The target is an AraC family transcriptional regulator from Burkholderiales, or possibly one domain of it: MRRPQQGATMSTTSLPTFLEFEAESLAAGFDEVLERPWAPGTVLDTHRHPFAASALVVQGTMWLRCGDVVRELRPGDRFALAPDEPHDERYGDEGATYWVARKNPR

The starting binder is a nanobody, numbered sequentially along its chain: QVQLVESGGGLVQSGDSLRLSCTASGRIDDIVAMGWYRQAPGKRRELVADIINGDLPNYADSVKGRFTISRDNTKDTVYLQMNSLKPEDTAVYYCNAFDLVTDRDYWGKGTQVTVSS

Modelled complex:
Amino acid sequence: MRRPQQGATMSTTSLPTFLEFEAESLAAGFDEVLERPWAPGTVLDTHRHPFAASALVVQGTMWLRCGDVVRELRPGDRFALAPDEPHDERYGDEGATYWVARKNPR
Amino acid sequence: QVQLVESGGGLVQSGDSLRLSCTASGRIDDIVAMGWYRQAPGKRRELVADIINGDLPNYADSVKGRFTISRDNTKDTVYLQMNSLKPEDTAVYYCNAFDLVTDRDYWGKGTQVTVSS
Repeated sequence: MRRPQQGATMSTTSLPTFLEFEAESLAAGFDEVLERPWAPGTVLDTHRHPFAASALVVQGTMWLRCGDVVRELRPGDRFALAPDEPHDERYGDEGATYWVARKNPR
Repeated sequence: QVQLVESGGGLVQSGDSLRLSCTASGRIDDIVAMGWYRQAPGKRRELVADIINGDLPNYADSVKGRFTISRDNTKDTVYLQMNSLKPEDTAVYYCNAFDLVTDRDYWGKGTQVTVSS
């Protein structure tokens, strides 16, 4: 569980717009950018993708497990997945939405 | 390679009910969600309802309490029961299936629903 701590050096970076996220992602070499909403209480068992992913959570709360590490992710948090990296996901009571950039294999 | 076939569309009067069905075939082992989107003329395609893992339904606010999504556990078929239909529900309704592994959506060809006053 993370919230910005009071008294710390303020991270005041607001969320980018979708267009800003898309432009940055395409410039960085990703080839597909989209919004992915997930319903409240969704549980996705361990799976993997053939593509690399770089994502920004923009709404709600999710939990991402990679190996033994579980991360709680909230708006403003980012995550990345390598091709074929095993992971699972759980979504909070209000669901979550992230923007994701993908680099598909050739 | 997932094929989706919708049925059940038609012309009805305001206040009527209609039931849509959609059957999936092909390589369906990784399909984690099925659902319905709709598109009215001049509007973006919007989610109506989906069901994840066959038992977790989700609805657009505009249809809550009137529409019910369900899945036949013995078939690869999803249903949308549409009650208390309004003229604003008029749209082409598209079946959607989501493949978790490839992170790809599949779409049916759509079925027209027209609600007259």

The site spans target residues R36 to L44, mostly in strands, the loop from H47 to F51, and strand residues V100 and R102. The binder's CDR2 lies over target W38 to V43, while CDR3 meets W38, L44, the loop and the arginines R36 and R102. All structures and binding effects here are a model's predictions, presumably reasonable but not measured.

## Design 1: F98L

Introducing F98L into CDR3 greatly increases predicted affinity. Both phenylalanine and leucine rest against target R36 and W38, so the smaller side chain may simply fit better there. Binder V32 also comes to touch W38, although binder I52 and L56 leave target T42 and binder R104 nears the like-charged target R102. This becomes the working design.

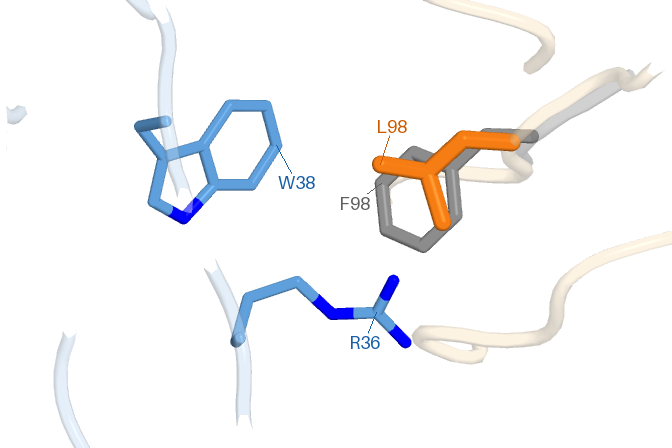
F98L beside target R36 and W38, with the old side chain gray, the new one orange and target residues blue. Throughout, dashed lines are the polar contacts of just the one model drawn; the text follows the consensus of the predictions, so the two can differ.

## Design 2: D103E

D103E likely makes a far poorer binder than the working design. The CDR3 aspartate forms salt bridges and backbone hydrogen bonds with target R36 and R102, and touches F51. Glutamate keeps the R102 salt bridge but gives up R36 and F51, hydrogen bonding to target H49 and Y98 and approaching the acidic E89. The extra methylene seems to carry the charge beyond its best position.

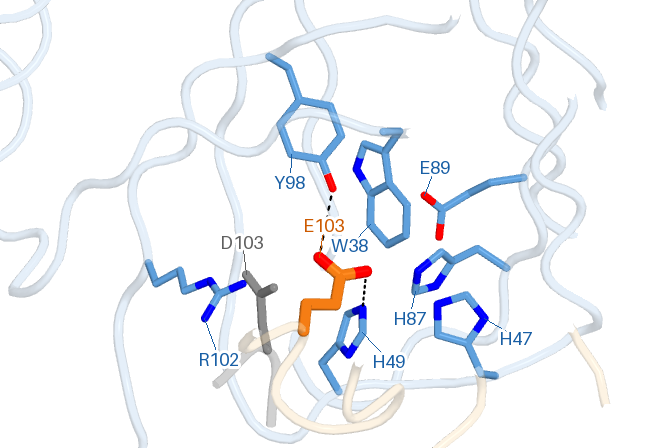
D103E with target H49, E89, Y98 and R102.

## Design 3: T102D

Once T102D is made, the binder is expected to grip much more loosely. The CDR3 threonine only grazes target F51 and R102, and the variant cannot be placed reliably, so contacts offer little explanation. Threonine may help shape the loop.

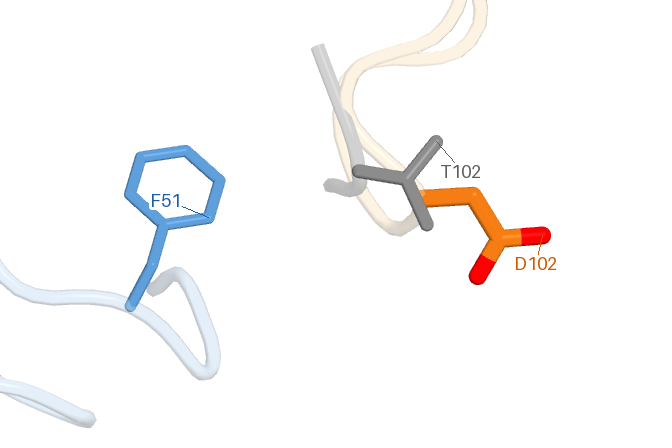
T102D near target F51, with the variant laid onto the earlier pose.

## Design 4: V101I

Introducing V101I into CDR3 increases predicted affinity. Both residues make a backbone hydrogen bond to target H49, so the contacts do not account for the gain. Isoleucine keeps valine's β-branching, which suits an extended backbone, and adds a little nonpolar surface. The swap joins F98L in the working design.

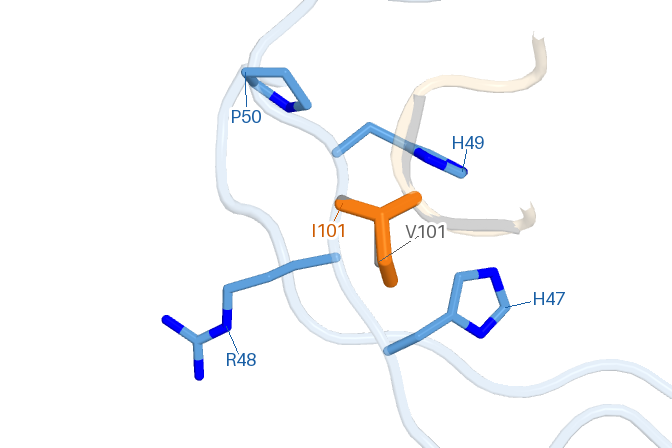
V101I beside target H47, R48, H49 and P50.

## Design 5: V32L + I101N

V32L + I101N is likely a far poorer binder. In the working design, V32 of CDR1 touches target W38 and I101 bonds through its backbone to target H49; the variant has no dependable pose. Both swaps remove β-branching and one adds polarity, but their effects cannot be separated.

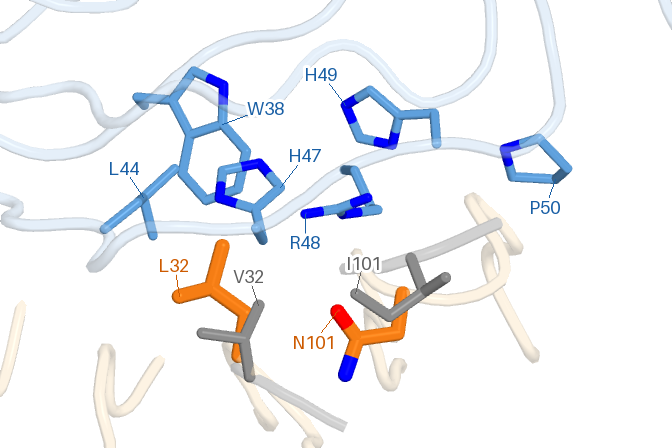
V32L + I101N near target W38 and H47 to P50, with the variant laid onto the earlier pose.

## Design 6: N58I + D105R

With N58I + D105R, the predicted grip is much looser. In CDR2, I58 extends the asparagine's contact with target A39 to P37 and W38. In CDR3, however, a salt bridge to target R36 gives way to neighboring positive charges. Binder L56 and L100 also lose target G41 and L44, respectively, though binder R104 gains a salt bridge to target E32. Charge reversal is a plausible cause, but neither swap is tested alone.

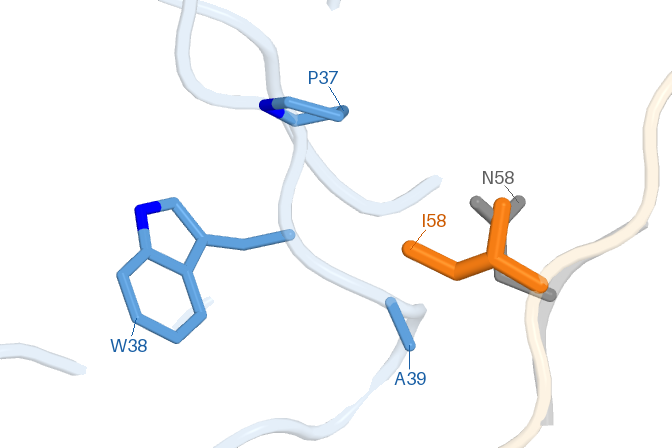
N58I with target P37, W38 and A39, with the old binder laid onto the new pose.

## Design 7: V32R

Introducing V32R sharply decreases predicted affinity. Valine offers target W38 a compact nonpolar contact, whereas with arginine the model settles on no clear arrangement. A long, charged side chain probably fits poorly here, and a size limit would also be consistent with design 5.

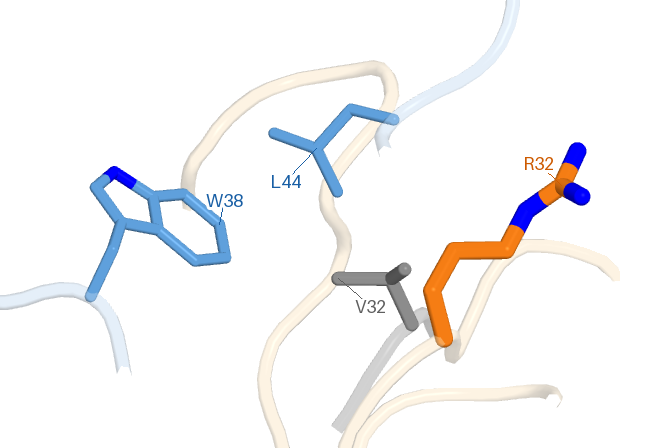
V32R near target W38 and L44, with the variant laid onto the earlier pose.

## Design 8: L98F + D103E

L98F + D103E likely binds far more poorly than the working design. The restored phenylalanine still meets target R36 and W38, but binder V32 loses W38. This time E103 pairs with target R36 and loses R102. Designs 1 and 2 disfavor each residue separately, and in both models containing it, glutamate holds only one of the arginines that aspartate bridges.

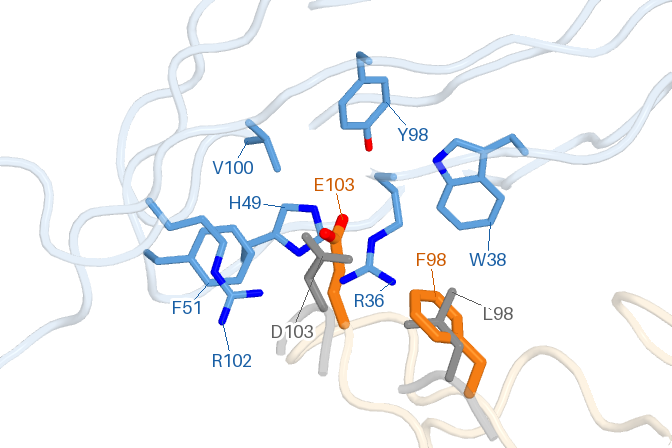
L98F + D103E with target R36, W38, H49, F51 and R102.

## Design 9: R104V

Once R104V is made, the binder is expected to hold the target much more loosely. The CDR3 arginine only brushes target R36 and R102, and removing a positive charge near them might seem helpful. Yet the variant's placement is uncertain. The contacts leave this unexplained; arginine may support the loop's conformation.

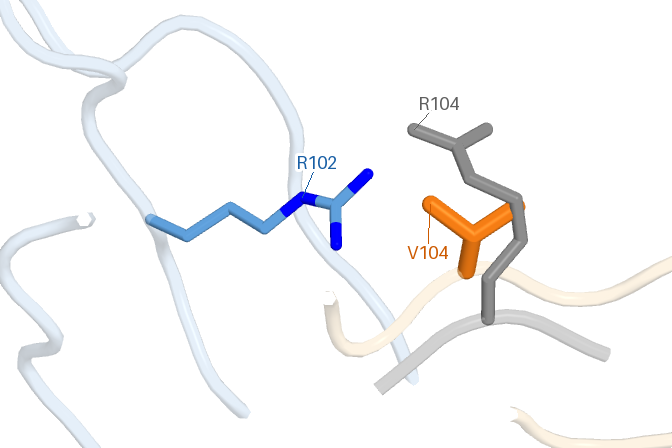
R104V near target R102.

## Design 10: D103N

Introducing D103N greatly decreases predicted affinity, and no reliable complex emerges. Asparagine is about the size of aspartate but cannot form its salt bridges to target R36 and R102. Together with D103E, this suggests that the position needs both a negative charge and a short reach.

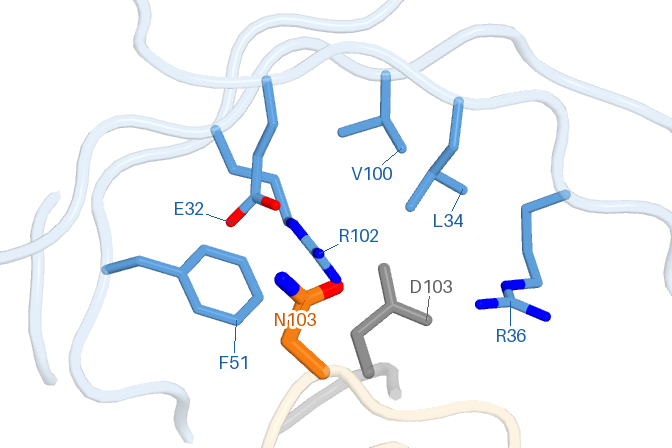
D103N near target R36, F51 and R102, with the variant laid onto the earlier pose.

## Design 11: L100E

L100E is likely a far poorer binder, with no well-defined pose. The CDR3 leucine nestles against target L44 and H47 while its backbone hydrogen bonds to H49. Glutamate would put a charge into this largely nonpolar contact, probably at a high cost in lost hydration.

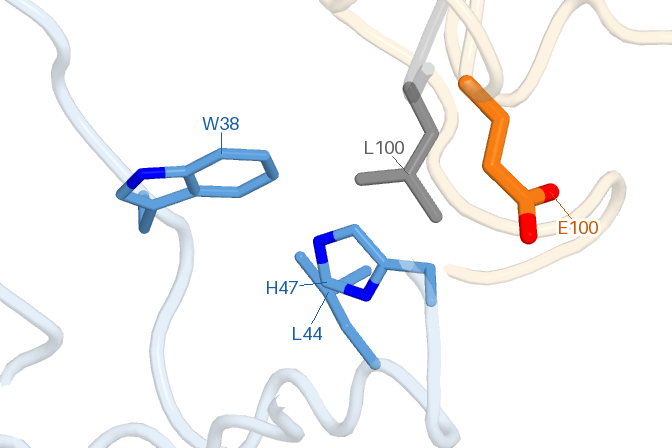
L100E with target W38, L44 and H47.

## Design 12: T102I

With T102I, the predicted grip is again much looser. In the working design, T102 makes a backbone hydrogen bond to target R102; the variant cannot be positioned with confidence. Isoleucine retains β-branching, so branching alone seems insufficient. Threonine's hydroxyl or modest size may matter, which also fits T102D.

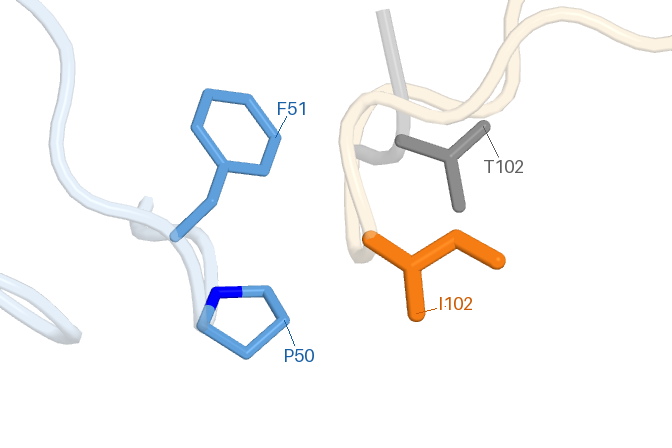
T102I beside target P50 and F51.

## Design 13: L100I + T102F

Introducing L100I + T102F markedly decreases predicted affinity and leaves the pose unresolved. One swap moves the branch point of the side chain facing target L44 and H47; the other adds a bulky ring where the backbone bonds to target R102. Either could disturb CDR3.

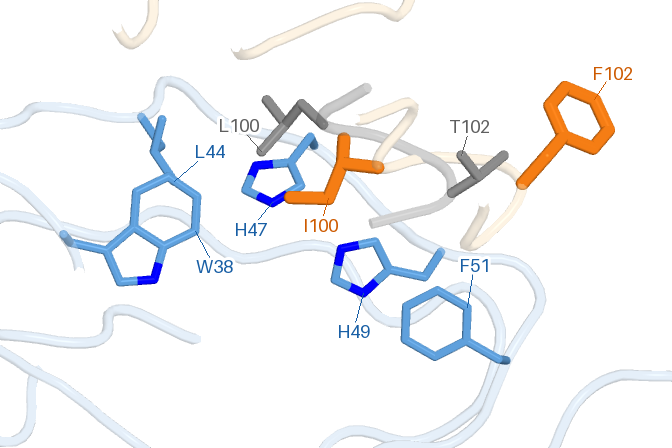
L100I + T102F with target L44, H47, H49 and F51.

## Design 14: I28T + A33R

I28T + A33R in CDR1 likely makes a better binder. Neither I28, T28 nor A33 touches the target consistently. R33, by contrast, lies against target W38 and hydrogen bonds to the backbone of P37, despite approaching the positive R36. Binder I52 also gains contact with W38. These contacts suggest that arginine contributes, although the swaps are only tested together. Both enter the working design.

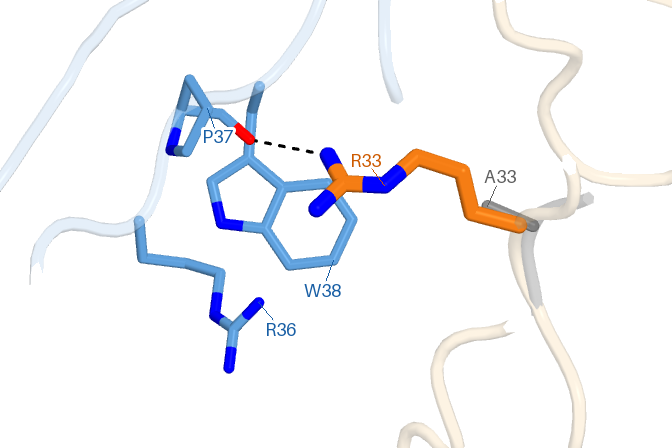
A33R with target R36, P37 and W38.

## Design 15: D50V + N58K

Once D50V + N58K is made in CDR2, the binder is expected to grip much more loosely. Binder D50 skims target A39, while V50 makes no lasting contact. K58 trades the asparagine's contact with A39 for a hydrogen bond to the backbone of target P40. Meanwhile, binder V32 and R33 lose target W38, and L100 loses L44. The new bond apparently cannot offset these losses, which cannot be assigned to either swap.

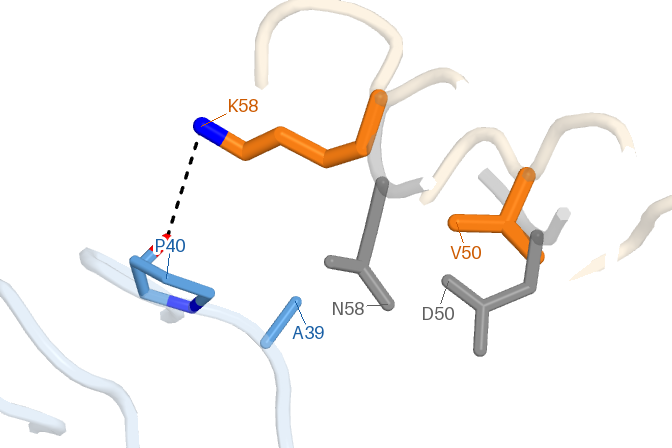
D50V + N58K near target A39 and P40.

## Design 16: L100N

Introducing L100N greatly decreases predicted affinity, and the model finds no convincing placement. Asparagine is neutral, so charge alone seems not to explain the earlier result with glutamate. Both swaps remove the hydrophobic surface that leucine presents to target L44 and H47.

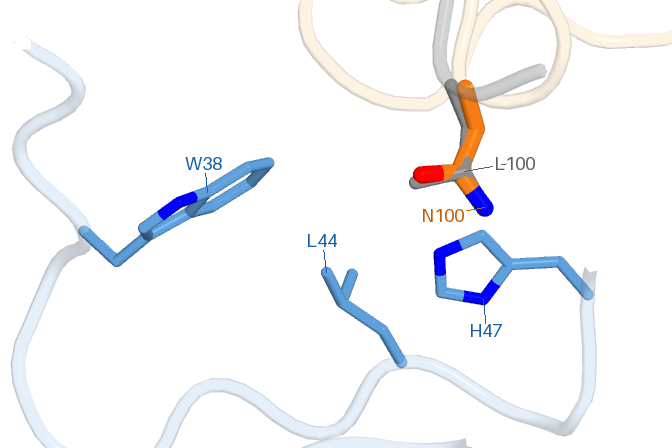
L100N with target W38, L44 and H47.

## What the target wants from a binder

The best design is design 14, which carries I28T + A33R + F98L + V101I and is predicted to bind far better than the start, with a confidently modelled interface: QVQLVESGGGLVQSGDSLRLSCTASGRTDDIVRMGWYRQAPGKRRELVADIINGDLPNYADSVKGRFTISRDNTKDTVYLQMNSLKPEDTAVYYCNALDLITDRDYWGKGTQVTVSS

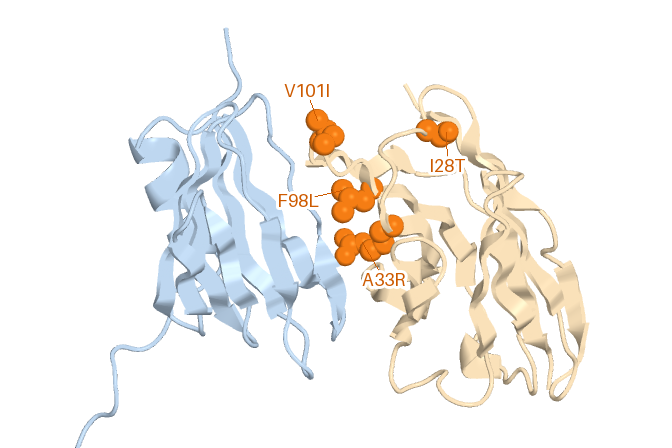
The final complex, with the target pale blue, the binder pale orange and side chains that differ from the start as orange spheres.

The predictions favor a binder that surrounds target W38. Leucine is preferred to phenylalanine at binder position 98, accompanied by a compact V32, by I52 and by R33, whose benefit is seen only alongside T28. Toward target L44 and the H47 to F51 loop, they favor leucine at binder position 100 and isoleucine at 101, both with backbone hydrogen bonds to H49. Target R36 and R102 are best met by a short acid at binder position 103, probably helped by D105.

The swaps to avoid, on these predictions, are polar residues at binder position 100, arginine at 32, a longer or neutral side chain at 103, and probably a positive charge at 105. Binder T102 and R104 are also best retained: although their contacts with the target are modest, every replacement tried is predicted to weaken binding greatly.